Researcher: The target is a Clan AA aspartic protease from unclassified Bacteroidota, possibly one domain of it. The binder is a nanobody, numbered sequentially along its chain.
Target sequence: MKLKSYKIPLEIIEMDGDGYHLLVKCKINKLKNCNLVIDTGASKTVFDKSAIFDFVEIIENDQELHSAGINADFMESYFCNIKNLTIVDFKINNFQSVLIDLTNINELYLKTINKKLTGLIGGDFLMEYNAVIDYKKKILKLSY
Starting binder sequence: EVQLVESGGGLVQAGGSLRLSCVASGIKYLSDFLAWYRQPPGNERDWVATIASSFKSYADSVKGRFTVSRDNAKNTLYLQMNSLEPEDTATYYCWDILNKIWGQGTLVTVSS

This is the structural model for those sequences.
């Protein structure tokens, strides 16, 4: 039985002195013109708090963080639900994830290549959707 | 019981440097999403720095002075603290974001 597959355009960009970065375009709820970088070295997919906090549903933080007396006005991470995550034609409803502060890398991408970076695609996503990264064809193939 | 164990704290004069370390006790490895927090005396814990796979971020108060890093071979998280100020006095904690485990803390005192 064959899986349904999607071919997502992959933008391969040489970052001066930092090798090649692999980007896909996405839309996060109503937030358009976003980019996700593929990071096979990351175990989890995460999103930049500074870029998407106002566009997603914040799930109340873990009880462990509250019991540790974390300053509520200065929290480093949040759990969230993304109602509609769209990677070109590939759509995921109710994608639960973690927001962390990626301001420095977001600023780097904006200054260097004029692209809004909103997150990292990690191994959890890549395994879940049977990802194939095709450098020759410049596509990310997803199957489910 | 599994805990993270910080070390490297101590007394240092303003302008000085310290390197903090964090290792896992009884757990097989640290995750690739880790953070440092600090708790000044009488205050709540404040975020200091995060390492997310190969990416790093810092609170504004420590940018340019602190560097977070990880040595995967030693399964150790580091915080290099330079140009220390009395306002950096705090108990420093490591936090494993994915495994949701706190460290026990290490005290840093910066004297003027």
């Amino acid at each position: 039985m064959k899986l349904k597959s999607y071919k997502i355009p992959l933008e391969i960009i040489e970052m001066d002195g930092d090798g090649y970065h692999l980007l896909v375009k996405c839309k996060i709820n109503k937030l358009k013109n976003c980019n996700l970088v593929i990071d096979t070295g990351a175990s989890k997919t995460v999103f930049d708090k500074s870029a998407i906090f106002d566009f997603v549903e914040i799930i109340e933080n873990d009880q462990e963080l509250h019991s540790a007396g974390i300053n509520a006005d200065f929290m480093e991470s949040y759990f969230c639900n993304i109602k509609n995550l769209t990677i070109v034609d590939f759509k995921i409803n109710n994608f639960q994830s973690v927001l962390i502060d990626l301001t420095n890398i977001n600023e780097l991408y904006l200054k260097t290549i004029n692209k809004k970076l909103t997150g990292l695609i990690g191994g959890d996503f890549l395994m879940e959707y049977n990802a194939v990264i095709d450098y020759k064809k410049k596509i990310l193939k997803l199957s489910y | 019981e599994v805990q993270l164990v910080e070390s490297g704290g101590g007394l240092v004069q303003a302008g000085g440097s310290l390197r903090l370390s964090c290792v896992a006790s009884g757990i097989k490895y640290l995750s690739d999403f880790l953070a440092w927090y600090r708790q000044p005396p009488g205050n709540e814990r404040d975020w200091v720095a995060t390492i997310a796979s190969s990416f790093k971020s810092y609170a504004d108060s420590v940018k340019g002075r602190f560097t977070v890093s990880r040595d995967n071979a030693k399964n150790t998280l580091y915080l290099q603290m330079n140009s220390l100020e009395p306002e950096d006095t705090a108990t420093y904690y490591c936090w494993d974001i994915l495994n949701k485990i706190w460290g026990q803390g290490t005290l840093v005192t910066v004297s003027s």
Nothing here was measured in a laboratory: the structures and the binding effects alike are computational predictions. Does combining S53T, F55L and S57H, all in CDR2, impair binding?

Modeller: Yes, severely, by prediction. In the starting design, S53 hydrogen-bonds to target D39 and packs against A42, F55 lies against I105 and L120, and S57 hydrogen-bonds to the backbone of D101. The variant has no reliable modelled placement, so its new contacts can't be read and the blame can't be divided. The start remains the working design.

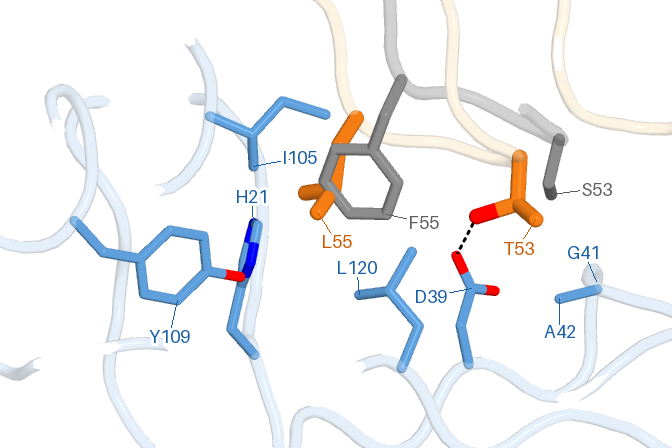
Close-up of S53T and F55L, old side chains gray, new ones orange and target residues blue, including D39, A42, I105 and L120. These views use one predicted model apiece and draw its polar contacts as dashes; the discussion ignores those that don't recur across predictions.

Researcher: Does the variant with D32E in CDR1, T50V in CDR2 and A59D just beyond it enhance binding?

Modeller: No, predicted binding is reduced. E32 keeps D32's hydrogen bonds to the side chain and backbone of target S43 and adds contact with A42. V50 swaps T50's hydrogen bond to E76 for packing on M75, while residue 59 has no steady contact either way. Losing that polar link may contribute, but the whole pose shifts, so no single mutation can be blamed. The working design is unchanged.

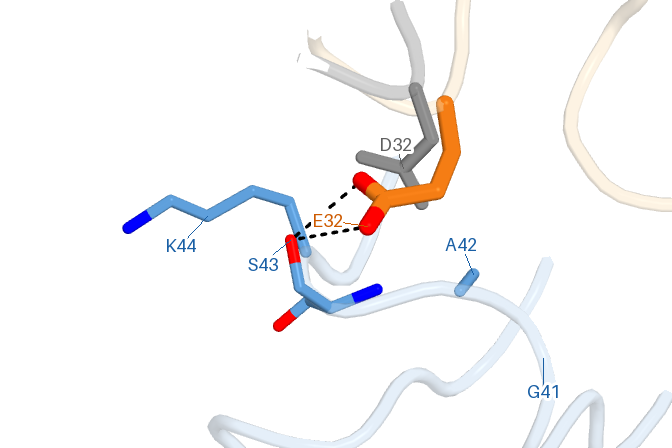
Close-up of D32E beside target residues A42, S43 and K44.

Researcher: Is the variant with S53T and K100R, the latter in CDR3, worse than the working design?

Modeller: Yes, far worse in the predictions. K100 starts with a salt bridge to target D62 and packing on D62 and F79. Arginine keeps the positive charge, so charge alone doesn't explain the drop. S53T also featured in the first variant, which is suggestive but not proof. Again the model finds no dependable pose, and the start is kept.

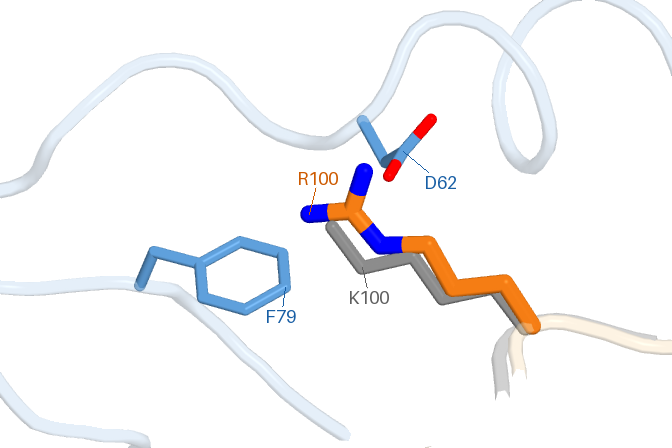
Close-up of K100R, laid onto the earlier design's pose, with target residues D62 and F79.

Researcher: Do F55A and S57K in CDR2, with W95K in CDR3, weaken or strengthen binding?

Modeller: They weaken it greatly, by prediction. F55 covers target I105 and L120, and W95 packs on E64 and L65. Alanine offers much less nonpolar surface and lysine gives up an aromatic ring, a plausible cost. The variant's placement is too uncertain to separate the three effects, so the start stays.

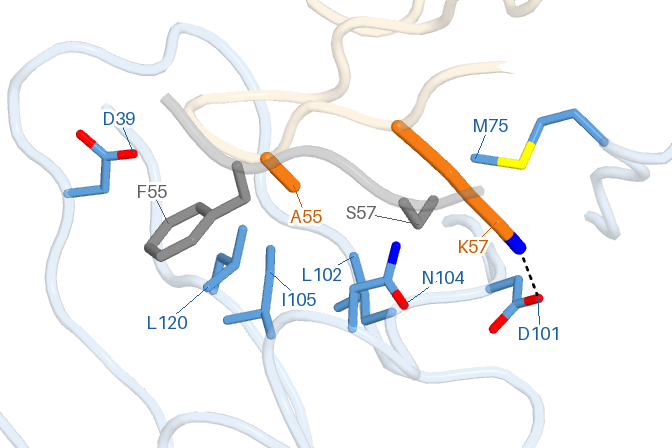
Close-up of F55A and S57K near target residues D101, N104, I105 and L120.

Researcher: How should S53G, F55L and K56L, all in CDR2, rank against the working design?

Modeller: Above it, by prediction, so all three are carried forward. G53 only grazes target D39, G41 and A42, giving up S53's hydrogen bond, but the backbone of S54 now bonds to D39. L55 keeps I105 and L120 and adds V37. L56 lightly touches L108, where K56 had brushed N104. Leucine's nonpolar side chain plausibly suits that surface, though the pose shifts and the mutations aren't isolated.

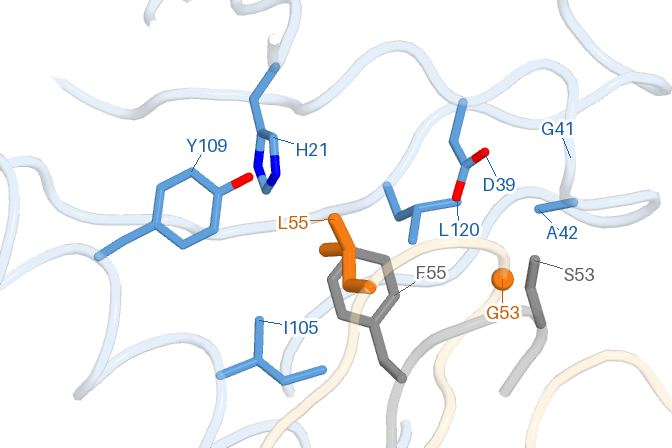
Close-up of S53G and F55L with target residues D39, A42, I105 and L120.

Researcher: Does L34M in CDR1 with S57A in CDR2 impair binding?

Modeller: No, predicted binding improves, and both mutations are kept. Residue 34 has no steady target contact before or after. In the shifted pose, S57 had hydrogen-bonded to the backbone of target N104; A57 gives that up and sits lightly by N104, I105 and L108. A small nonpolar side chain may suit this spot better. T50 also gains I105, and K100 gains E76.

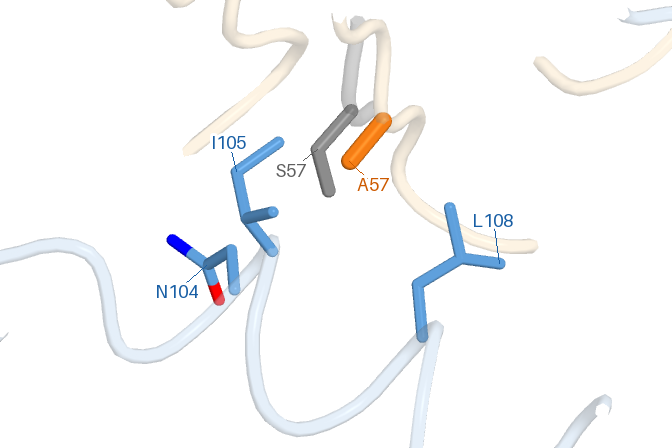
Close-up of S57A beside target residues N104, I105 and L108.

Researcher: Does the variant with A52V and S54T, both in CDR2, enhance binding?

Modeller: No, predicted binding is essentially unaltered. V52 trades A52's contact with target I105 for I100 and L102. T54 keeps both hydrogen bonds to D39, one from its backbone and one from its side chain, and adds packing on D39 and G41. L55 loses V37, so gains and losses may offset. Neither mutation is carried forward.

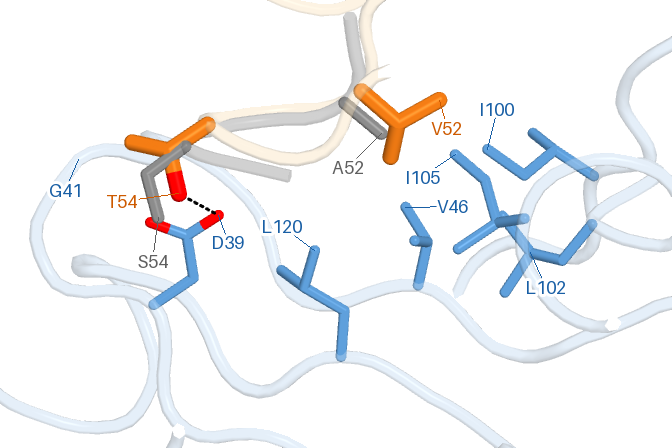
Close-up of A52V and S54T with target residues D39, G41, I100 and L102.

Researcher: Is the variant with L30K and S31V in CDR1, plus A52V again, worse than the working design?

Modeller: No, it's predicted to be better, and all three are adopted. K30 comes lightly against target S43, V31 makes no steady contact, and V52 again exchanges I105 for I100 and L102. F33 gains A42 and K44, while the salt bridge from D60 to target K111 is lost. The fuller F33 contact may help, but the contacts don't show which mutation is responsible.

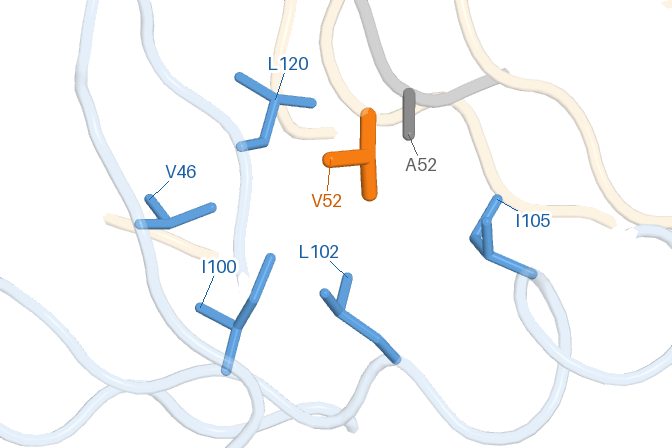
Close-up of A52V with target residues I100, L102 and I105.

Researcher: Do F33G in CDR1 and G53R and S54T in CDR2 weaken or strengthen binding?

Modeller: They weaken it drastically, by prediction. F33 packs on target A42, K44, V46 and I100, and glycine has no side chain to replace that aromatic contact. This is a likely cost, but R53 arrives at the same time and the variant's pose is unresolved. The working design stands.

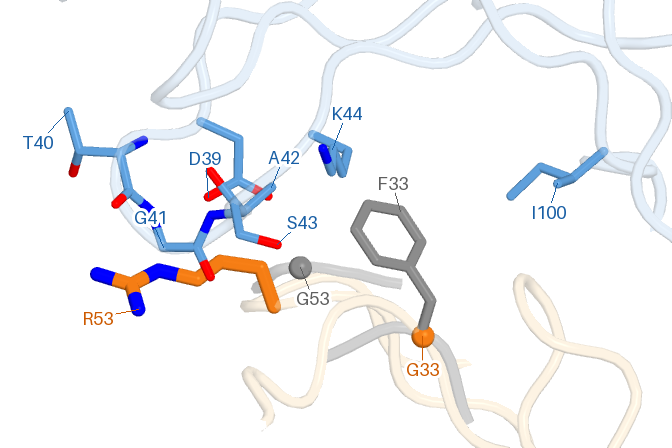
Close-up of F33G and G53R, laid onto the earlier design's pose, near target residues D39, A42, K44 and I100.

Researcher: How should L55F in CDR2, with W95S and I101T in CDR3, rank against the working design?

Modeller: Below it, by prediction. F55 reaches more of the target than L55: H21, V37 and Y109 as well as I105 and L120. S95, however, loses W95's packing on F74 and its hydrogen bond to the backbone of M75. Residue 101 has no steady contact in either form. Losing the tryptophan may outweigh the extra contact at 55, but the test doesn't separate them. None is kept.

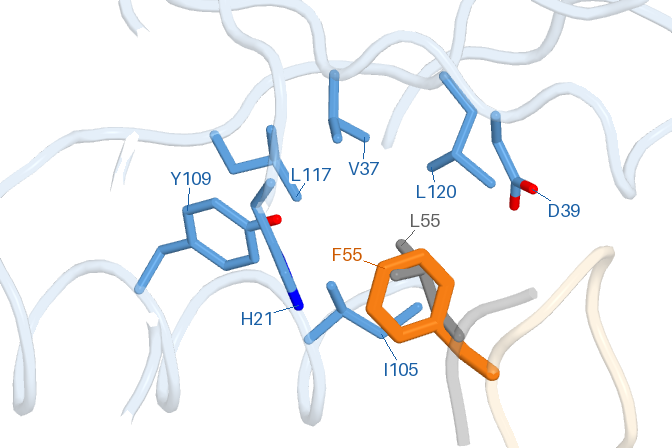
Close-up of L55F with target residues H21, V37, I105, Y109 and L120.

Researcher: Does combining D32W in CDR1 with G53D and L56G in CDR2 impair binding?

Modeller: Yes, very strongly in the predictions. D32 hydrogen-bonds to the side chain and backbone of target S43, and tryptophan removes the acid that makes those bonds. G53 and L56 had only light contacts. With no trustworthy pose for the variant, the damage can't be assigned, and the working design is retained.

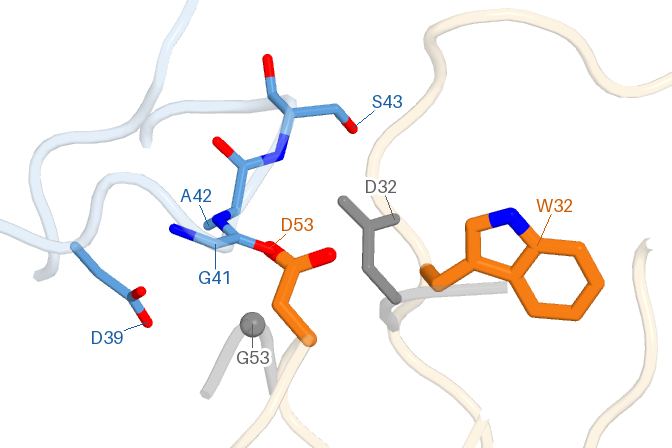
Close-up of D32W and G53D, laid onto the earlier design's pose, near target residues D39, A42 and S43.

Researcher: Does the variant with Y29A in CDR1 and T50L and S54T in CDR2 enhance binding?

Modeller: Yes, it's predicted to, and all three mutations move forward. Residue 29 has no steady target contact in either form. L50 keeps T50's packing on target M75 and adds I105, a good match between nonpolar side chains. T54 keeps S54's two hydrogen bonds to D39 and adds packing on D39 and G41. L50 may be the main help, but it isn't tested alone.

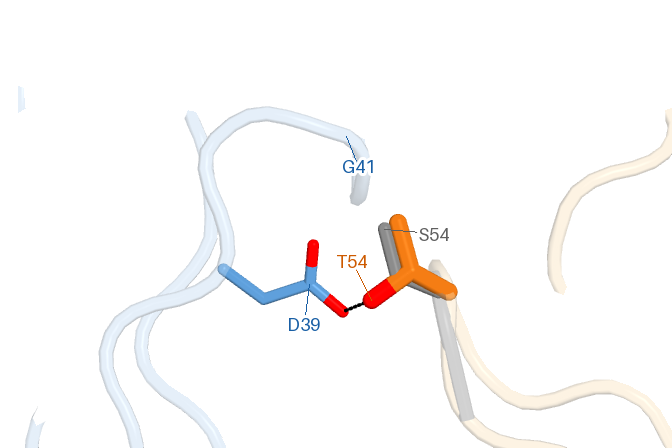
Close-up of S54T beside target residues D39 and G41.

Researcher: Is the variant with L50Q and G53H, both in CDR2, worse than the working design?

Modeller: Yes, worse by prediction, despite new hydrogen bonds. Q50 bonds to the backbone of target D101 but loses I105. H53 bonds to D39 and to the backbone of G41, while T54 loses its backbone bond to D39 and its packing on D39 and G41. The bulkier H53 may be displacing useful T54 contacts. Both mutations are dropped.

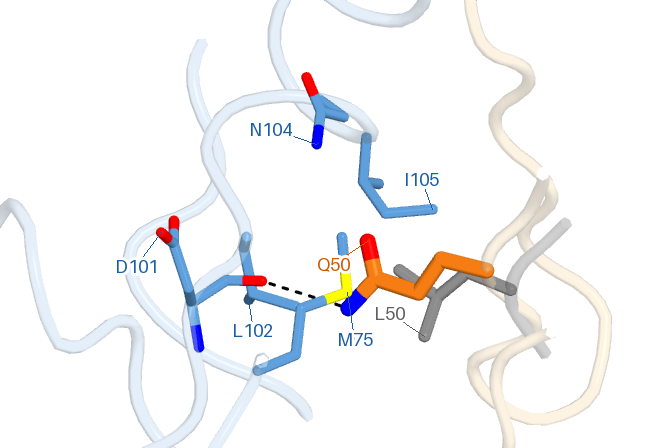
Close-up of L50Q with target residues M75, D101 and I105.

Researcher: Do K28G and K30I in CDR1, with T54S in CDR2, weaken or strengthen binding?

Modeller: Neither; predicted binding holds steady. Residue 28 makes no steady contact, and I30 touches target S43 more lightly than K30. S54 keeps both hydrogen bonds to D39 but not T54's packing on D39 and G41, so that packing may matter little. The working design doesn't change.

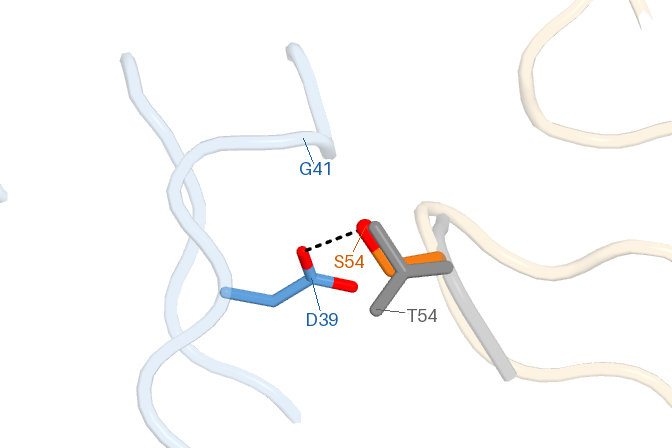
Close-up of T54S beside target residues D39 and G41.

Researcher: How should F33L in CDR1 with G53D in CDR2 rank against the working design?

Modeller: Far below it, by prediction. L33 keeps target K44, V46 and I100 but loses A42, while D53 packs on A42 and L120. An acid against those nonpolar side chains may be unfavorable. Other contacts are gained, including V52 with I105, so the contact changes don't fully explain so large a fall. Neither mutation is kept.

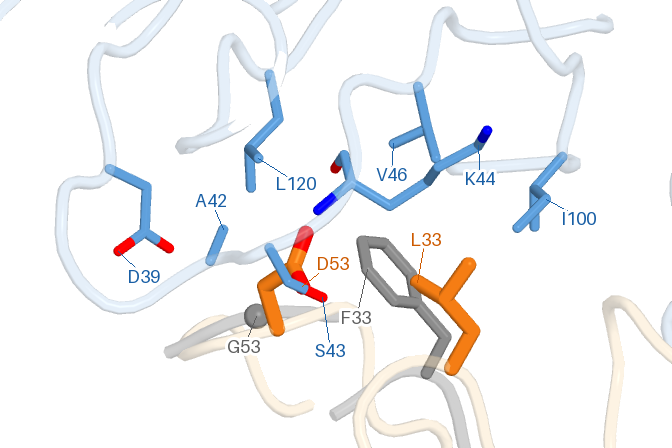
Close-up of F33L and G53D near target residues A42, K44, V46, I100 and L120.

Researcher: Does K30R in CDR1 with L56I in CDR2 impair binding?

Modeller: No, predicted binding is left intact. R30 packs on target S43 as K30 does, and I56 touches I105 as lightly as L56. Both swaps preserve the side chain's character, positive at 30 and nonpolar at 56, which fits the level result. The working design keeps K30 and L56.

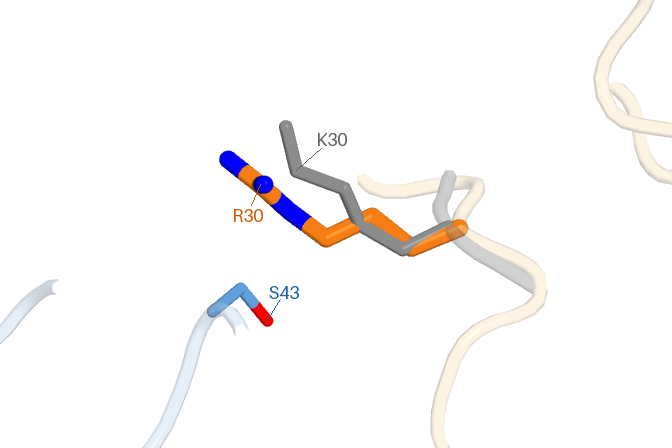
Close-up of K30R beside target residue S43.

Researcher: Does the variant with K30N and D32L in CDR1 and K100S in CDR3 enhance binding?

Modeller: No, it's predicted to reduce it. L32 packs on target S43 but loses both of D32's hydrogen bonds there. S100 only brushes S77, where K100 packs and bonds to the backbone. N30 also has a lighter touch on S43. The lost polar links are a plausible cause, though their shares are unknown. All three are set aside.

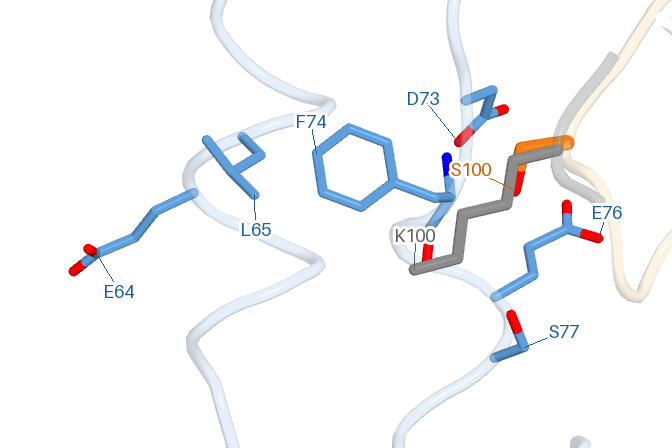
Close-up of K100S near target residues F74, E76 and S77.

Researcher: Is the variant with G53H in CDR2 and I97L and L98H in CDR3 worse than the working design?

Modeller: Yes, far worse by prediction. I97 packs on target M75 and I100 and makes a backbone hydrogen bond to S77; L98 packs on K44. The variant's placement is too unsure to show what becomes of these contacts. H53 also appeared in an earlier weaker variant, but its share here is unresolved. The working design is kept.

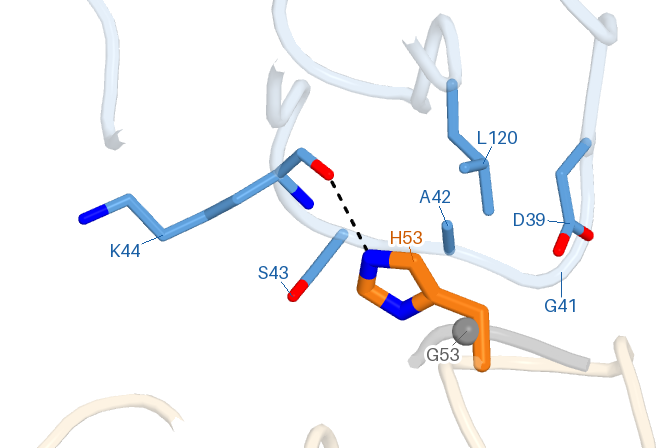
Close-up of G53H near target residues D39, G41, A42 and L120.

Researcher: Which design is best overall, and what does this target want from a binder?

Modeller: The best is the design that adopted Y29A, T50L and S54T, on top of the changes kept before them. It's predicted to bind far more strongly than the start.
Final binder sequence: EVQLVESGGGLVQAGGSLRLSCVASGIKAKVDFMAWYRQPPGNERDWVALIVGTLLAYADSVKGRFTVSRDNAKNTLYLQMNSLEPEDTATYYCWDILNKIWGQGTLVTVSS

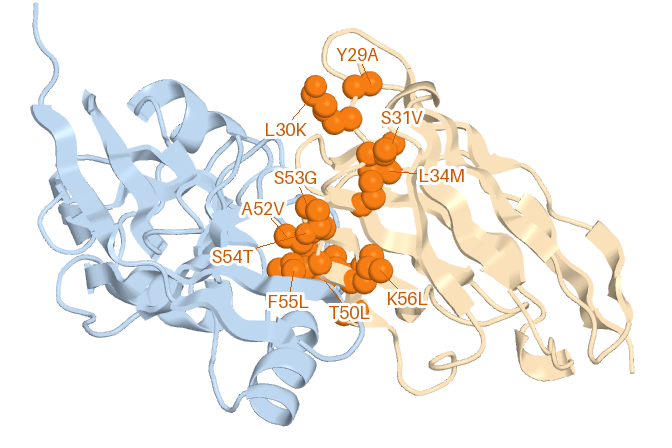
The whole final complex, target pale blue and binder pale orange, with side chains that differ from the start as orange spheres.

Researcher: Which positions carry the interface, and what should be avoided?

Modeller: In CDR1, the predictions favor an acid at 32 that hydrogen-bonds to target S43. Glutamate keeps those bonds, yet its variant still ranks lower, so aspartate is the safer choice. Position 33 favors phenylalanine over A42, K44, V46 and I100; both variants that replace it fall far. Position 30 tolerates lysine, arginine and perhaps isoleucine.

In CDR2, nonpolar side chains are favored at 50, 52 and 55, facing M75, I105, L102 and L120. Leucine is the best-supported choice at 50 and 55, though the tests were combined. Position 53 favors glycine: every variant putting threonine, arginine, aspartate or histidine there ranks lower, always alongside other mutations. Serine and threonine both serve at 54, bonding to D39. Small alanine is favored at 57, while histidine and lysine appear only in failing combinations.

In CDR3, keep W95 against F74, I97 against M75 and I100, L98 by K44, and K100 at S77. Replacements there always accompany a predicted loss, but none is tested alone. In the framework, K63 forms a salt bridge with target E107, while E44 near D73 and D60 near E107 place like charges together. Those three were never varied, so changing E44 or D60 is an idea to test, not a lesson shown.